A nanobody against septation protein SpoVG

The nanobody covers a surface of bacterial septation protein SpoVG made of strands, adjoining loops and a little helix, where hydrophobic side chains lie among polar and charged ones. All structures and effects on binding described here come from computational prediction, and none from a laboratory measurement.

Target sequence: MKVVRMNHLKSNSGGKTAAFFDIQTDDGIIIKGFRIVNGSNGLFISAPDEKGKDGKYYETVTLPKEMKNDLEKLALEEYNKTKG

Starting binder: DVQLVESGGGLVQPGGSLRLSCAASGFTFSKHVMGWFRQAPGKEREFIGVISTNGGIIYYAISERGRFTISRDNSKNTLYLQMNSLRPEDTAVYYCAAAELGFYVEGYPSDFAYWGQGTLVTVSS

Modelled complex:
């Protein structure tokens, strides 16, 4: 699992999203639209989501919990390296 | 010879469920990312989703999220699509596909090297 692109957003936008990033799985799947989010307790990642027909937002990707935790470490490291 | 053979299609009432199967032979199934597509009459082939080689990572097109579930059984060389809450708009030929080894898979038909012949699903009252 690796981060293959990161797009930083300007902080003056007023939104909580700090960046978008894309990943590549070890077997070659590209998954786009992960976010780095400014939460009340610090930065975290959010998986891609889409608005369903019922008006609720749904994640479009399923990851094992351990893999999501590993991805969060990698993404935040990449974010901090490239923000300044 | 590589073969992918879909089965489980048929006529179903709106609100019903179907489970499609895709039996694979002629290649090492467990080494390939697998996907489902569908094509309604007069429409372009539509991506449904992909599943990683070990089944741990699944990505769905949003229009199908929450109603469709992709799974695989590598011991039986079989890919599955469980479809629930079917609607007339789901009427299409459903195709399974296998990605080429070592290629990026973003869900475009060109990402897939092997294709089944399809199974027809008709959702009608």
């Amino acid at each position: 699992m690796k981060v293959v692109r990161m797009n930083h957003l300007k902080s003056n936008s007023g939104g909580k999203t700090a960046a978008f990033f894309d990943i590549q799985t070890d077997d070659g799947i590209i998954i786009k639209g992960f976010r780095i989010v400014n939460g009340s307790n610090g930065l975290f990642i959010s998986a891609p989501d889409e608005k369903g027909k019922d008006g609720k937002y749904y994640e479009t990707v399923t990851l094992p919990k351990e893999m999501k935790n590993d991805l969060e470490k990698l993404a935040l490291e990449e974010y901090n390296k490239t923000k300044g | 010879d590589v073969q992918l053979v879909e089965s489980g299609g048929g006529l179903v009432q709106p609100g019903g469920s179907l489970r499609l199967s895709c039996a694979a032979s002629g290649f090492t199934f467990s080494k390939h990312v697998m996907g489902w597509f569908r094509q309604a009459p007069g429409k372009e082939r539509e991506f449904i989703g992909v599943i990683s080689t070990n089944g741990g990572i699944i990505y769905y097109a949003i229009s199908e999220r929450g109603r469709f579930t992709i799974s695989r059984d590598n011991s039986k060389n079989t890919l599955y699509l469980q479809m629930n809450s079917l609607r007339p708009e789901d009427t299409a030929v459903y195709y399974c596909a296998a990605a080429e080894l070592g290629f990026y898979v973003e869900g475009y038909p060109s990402d897939f090297a092997y294709w089944g012949q399809g199974t027809l699903v008709t959702v009608s009252s």

At the start, binder I58 and Y60 form backbone hydrogen bonds with target T62 and T60, while binder V105 in CDR3 does so with target G28 and I30. The binder's V33, V50 and T53 cover target D27 and I29. Each variant is compared with its parent, the best design so far.

The variant with S52->R and V105->T shows a loss of predicted affinity. In the parent, S52 of CDR2 only grazes target D27 and I29, and V105 pairs with the target backbone. The variant cannot be placed reliably, so contacts cannot apportion the loss.

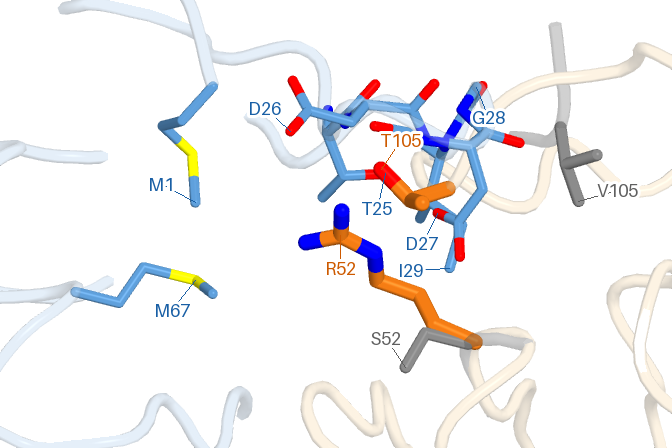
S52->R and V105->T overlaid on the parent's pose near target D27, G28 and I29, with old side chains gray, new ones orange and target residues blue. These views use one predicted model apiece and draw its polar contacts as dashes; the description keeps to bonds found in a majority of the models.

The binder is altered by S52->D and E106->M, and its modelled grip loosens. No dependable complex emerges. Methionine cannot keep the salt bridge from binder E106 to target K32, and aspartate would bring negative charge near target D27, so either edit could be responsible.

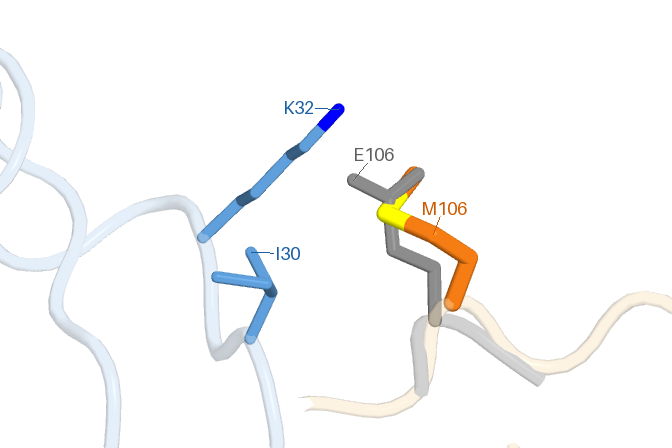
E106->M overlaid on the parent's pose beside target I30 and K32.

S52->H is predicted to leave the binder holding the target less tightly. Its placement is uncertain, but a ring may need more room than serine occupies beside target D27 and I29.

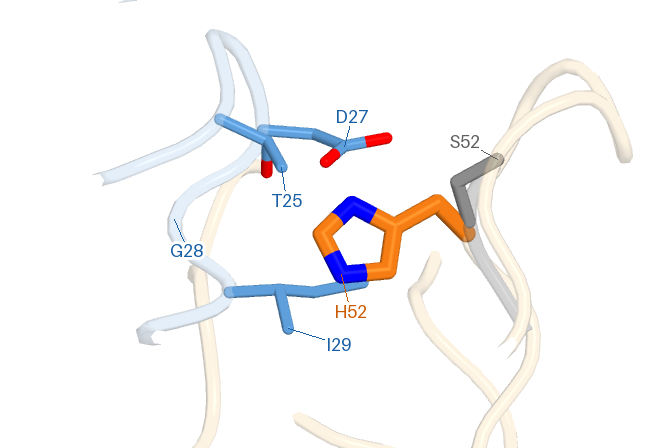
S52->H overlaid on the parent's pose near target D27 and I29.

When Y104->N is introduced into the parent, predicted binding improves. The CDR3 tyrosine rests against target Q24 and I30, whereas asparagine keeps the I30 contact and hydrogen-bonds to Q24. Pairing two amides plausibly suits this spot better than covering it with a ring. Binder R65 also gains contact with target Y58, and the edit is carried forward.

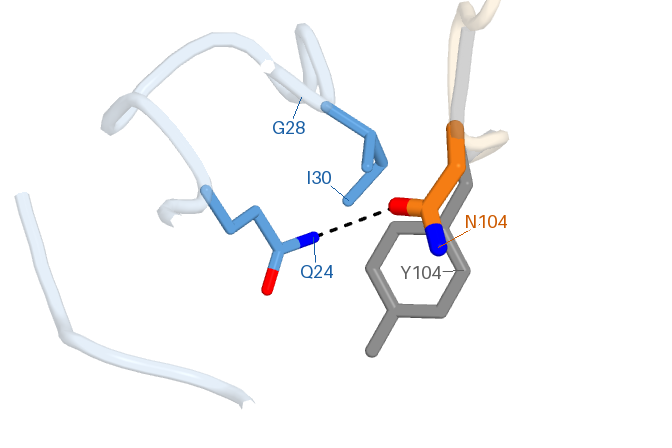
Y104->N with target Q24, G28 and I30.

The variant with S52->Y and Y59->G shows a large loss of predicted affinity. Its geometry is unresolved. Glycine removes the CDR2 ring lying against target T60, while tyrosine may crowd target D27 and I29.

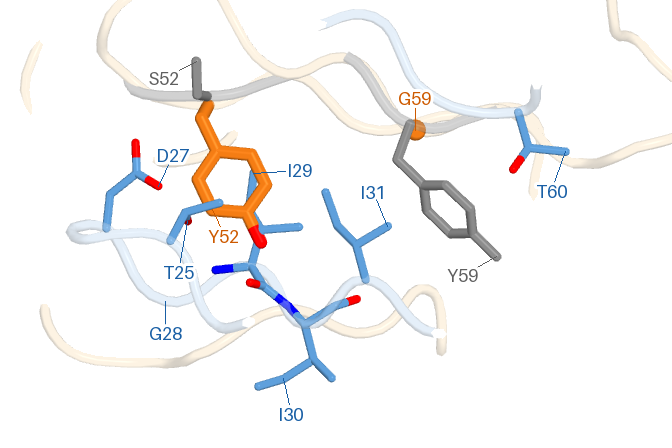
S52->Y and Y59->G overlaid on the parent's pose near target D27, I29 and T60.

The binder is altered by S52->Y alone, and its computed grip loosens greatly. Again no trustworthy arrangement is found. Tyrosine in place of the small serine is thus damaging even with binder Y59 intact.

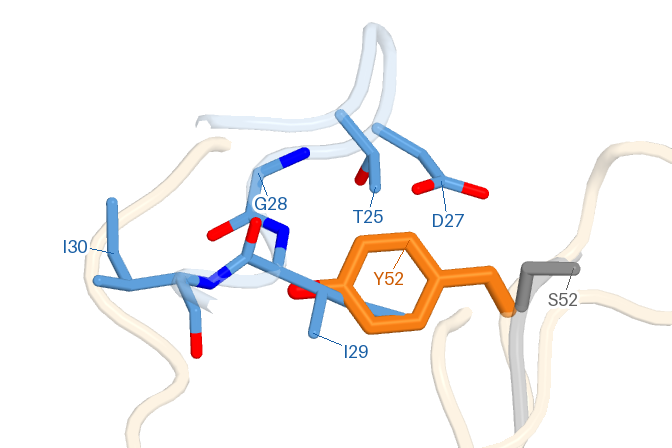
S52->Y overlaid on the parent's pose near target T25, D27 and I29.

Y59->L and F103->Q together are expected to leave the binder holding the target more tightly. Leucine keeps the contact with target T60 and reaches I31, a natural partner for an aliphatic side chain. In CDR3, phenylalanine only skims target G28, and glutamine skims D27 and G28, so a polar group may suit this lightly engaged position. Neither edit can be credited alone, and both are carried forward.

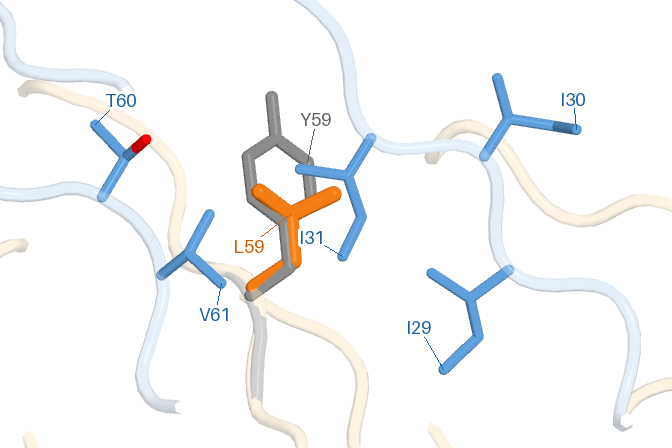
Y59->L with target I29, I31 and T60.

When I51->M and S52->Y are introduced, predicted binding is greatly weakened. Binder I51 has only marginal contact with target I29, and the variant has no reliable placement. The tyrosine, already harmful alone, could account for the result.

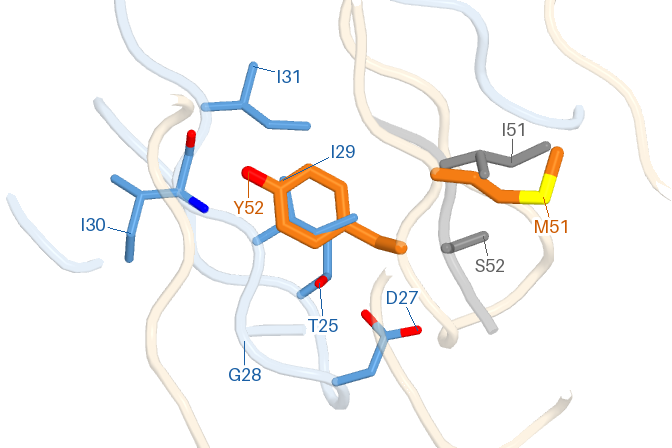
I51->M and S52->Y overlaid on the parent's pose near target D27 and I29.

The variant with G56->A and I57->T roughly matches the parent in predicted affinity. In CDR2, alanine settles against target P64, which glycine hardly reaches. Threonine keeps target L63 but gives up isoleucine's contacts with T25 and M67, and binder R65 leaves target Y58. Gain and loss may cancel, and the parent stays.

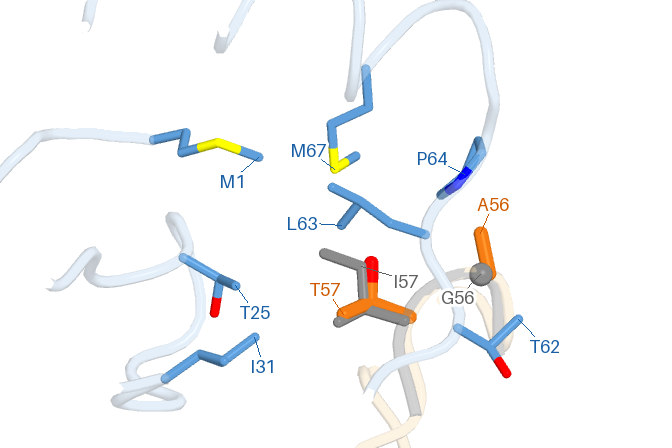
G56->A and I57->T with target T25, L63, P64 and M67.

The binder is altered by S52->R alone, and its modelled grip loosens sharply. Arginine might seem a good partner for target D27, yet no dependable complex results. Its bulk probably outweighs any charge attraction.

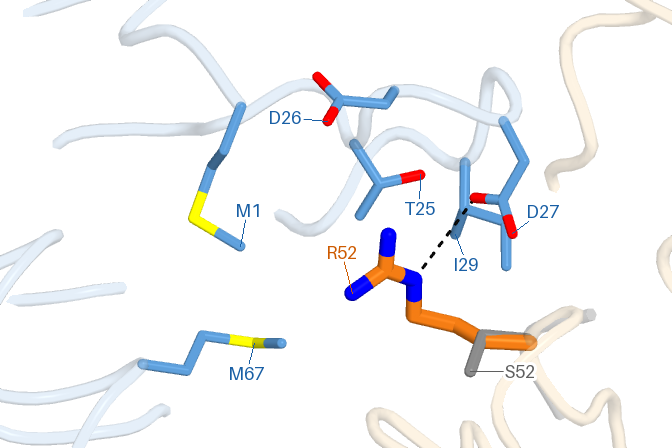
S52->R with target D26, D27 and I29.

S52->T and I58->E are predicted to leave the binder holding the target far less tightly. Threonine presses against target T25 and D27, while glutamate keeps the backbone bond to target T62 but loses isoleucine's packing there. The binder shifts, parting its I57 from target T25 and its R65 from target Y58. Even one added methyl at position 52 may be too much, though the glutamate could equally be at fault.

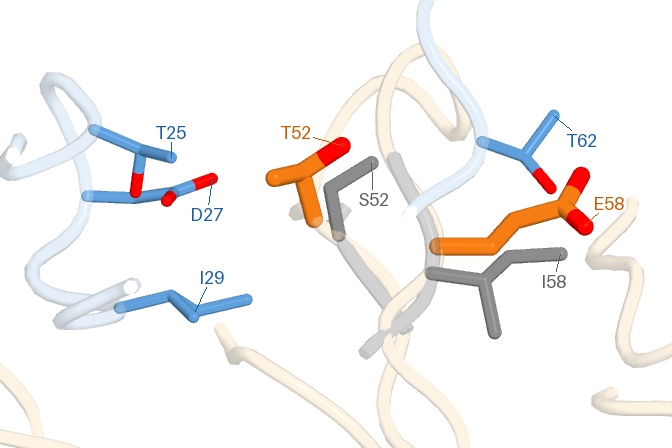
S52->T and I58->E with target T25, D27, I29 and T62.

When V33->W and S52->R are introduced, computed binding is much weakened. V33 of CDR1 sits against target D27 and I29, the same pair that binder S52 borders. The new contacts are uncertain, and since arginine is damaging alone, tryptophan's share is unknown.

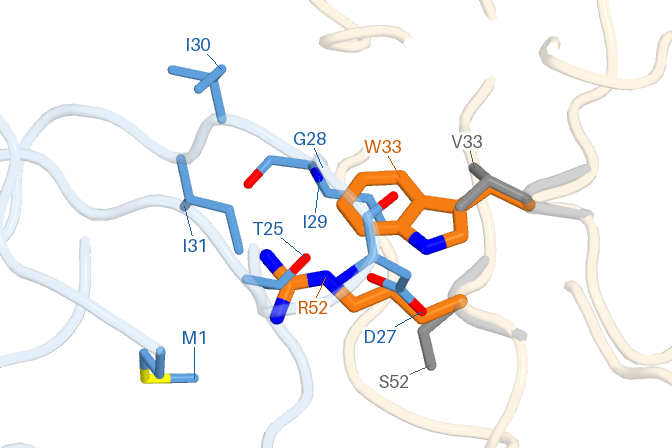
V33->W and S52->R overlaid on the parent's pose near target D27 and I29.

The variant V105->I is about level with the parent in predicted affinity. Isoleucine preserves the backbone bonds to target G28 and I30 and adds packing against G28. The main chain appears to do the work here, and the edit is not kept.

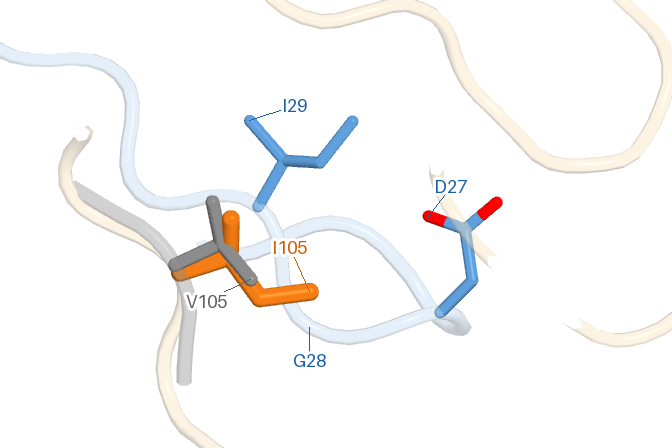
V105->I with target D27, G28 and I29.

The binder is altered by I51->V, and its modelled grip stays much as it was. Both side chains scarcely reach target I29, which probably explains the indifference. The parent is retained.

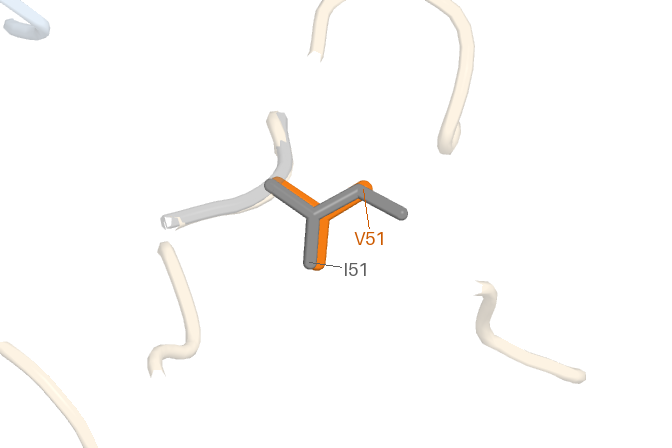
I51->V, with no target residue near enough to be drawn.

G56->L is expected to leave the binder holding the target more tightly. Glycine only brushes target T62, L63 and P64, whereas leucine lies against P64. Covering the nonpolar proline ring is the likely benefit, and the edit is carried forward.

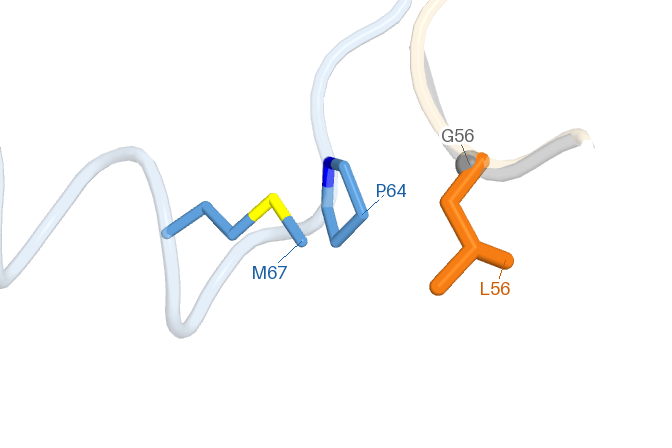
G56->L with target P64 and M67.

When S52->R and L59->W are introduced, predicted binding falls steeply. Binder L59 touches target T60 in the parent, but the variant cannot be positioned with confidence. The arginine could explain the loss, so little is learned about tryptophan.

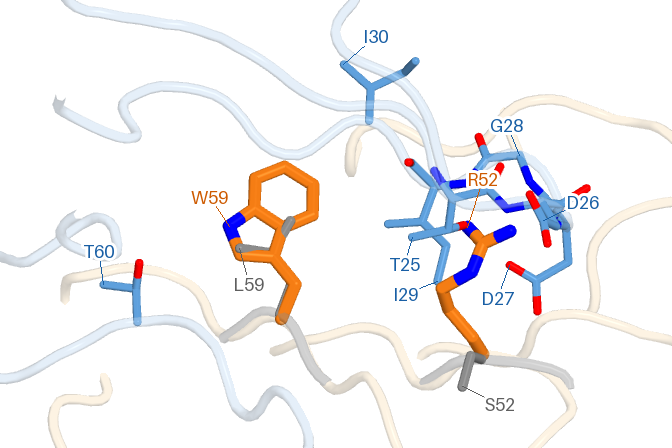
S52->R and L59->W overlaid on the parent's pose near target D27, I29 and T60.

The variant with I57->F and N104->L shows a large loss of predicted affinity. Phenylalanine keeps target T25, L63 and M67 and reaches M1. Leucine lies against target Q24, G28 and I30 but forfeits the hydrogen bond to Q24, and binder I58 loses its packing against target T62. The added contact apparently fails to repay the missing bond, a disturbed CDR2 fit, or both.

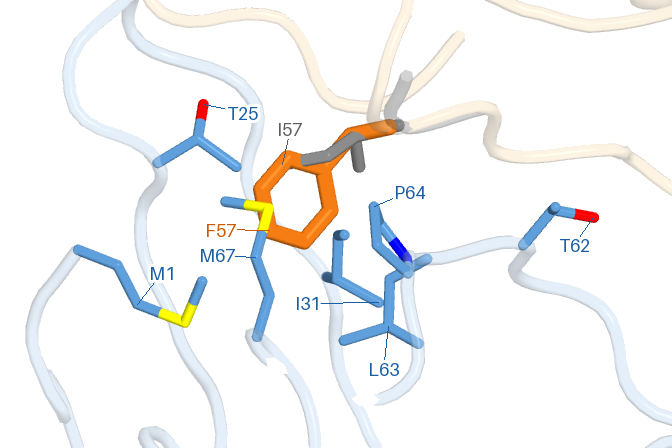
I57->F with target M1, T25, L63 and M67.

The binder is altered by L56->N and V105->Y, and its computed grip loosens greatly. Asparagine still meets target P64, while tyrosine keeps the backbone bonds and spreads over target D27, G28 and I29. The contacts alone do not explain the loss, though an amide may cover proline poorly or the tyrosine may crowd its neighbours.

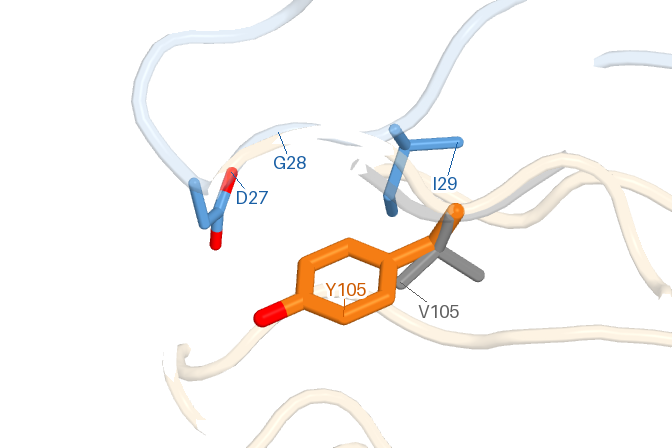
V105->Y with target D27, G28 and I29.

The best design overall carries G56->L, Y59->L, F103->Q and Y104->N. It is predicted to bind far better than the start, with a confidently modelled interface.

Final binder: DVQLVESGGGLVQPGGSLRLSCAASGFTFSKHVMGWFRQAPGKEREFIGVISTNGLIILYAISERGRFTISRDNSKNTLYLQMNSLRPEDTAVYYCAAAELGQNVEGYPSDFAYWGQGTLVTVSS

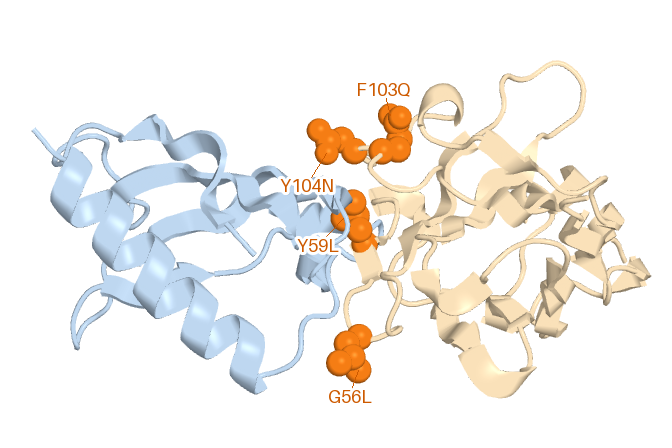
The final complex, with the target pale blue, the binder pale orange and the side chains that differ from the start as orange spheres.

The predictions favor a binder that pairs its backbone with two stretches of SpoVG, through I58 and Y60 at target T62 and T60, and through V105 at target G28 and I30. Aliphatic side chains supply much of the packing: binder V33 and V50 on target I29, L56 on target P64, I57 on target L63 and M67, and L59 on target T60. Polar groups are favored where they have partners, with binder T53 bonding to target D27, N104 to target Q24, R65 to the backbone of target E59, and E106 to target K32.

Conservative edits at binder positions 51 and 105 appear tolerated, while aromatic rings at 57 and 105 are suspect, although seen only in paired edits. Above all, the predictions favor keeping the small serine at binder position 52. It makes little contact itself, yet every variant that puts something larger there fares worse.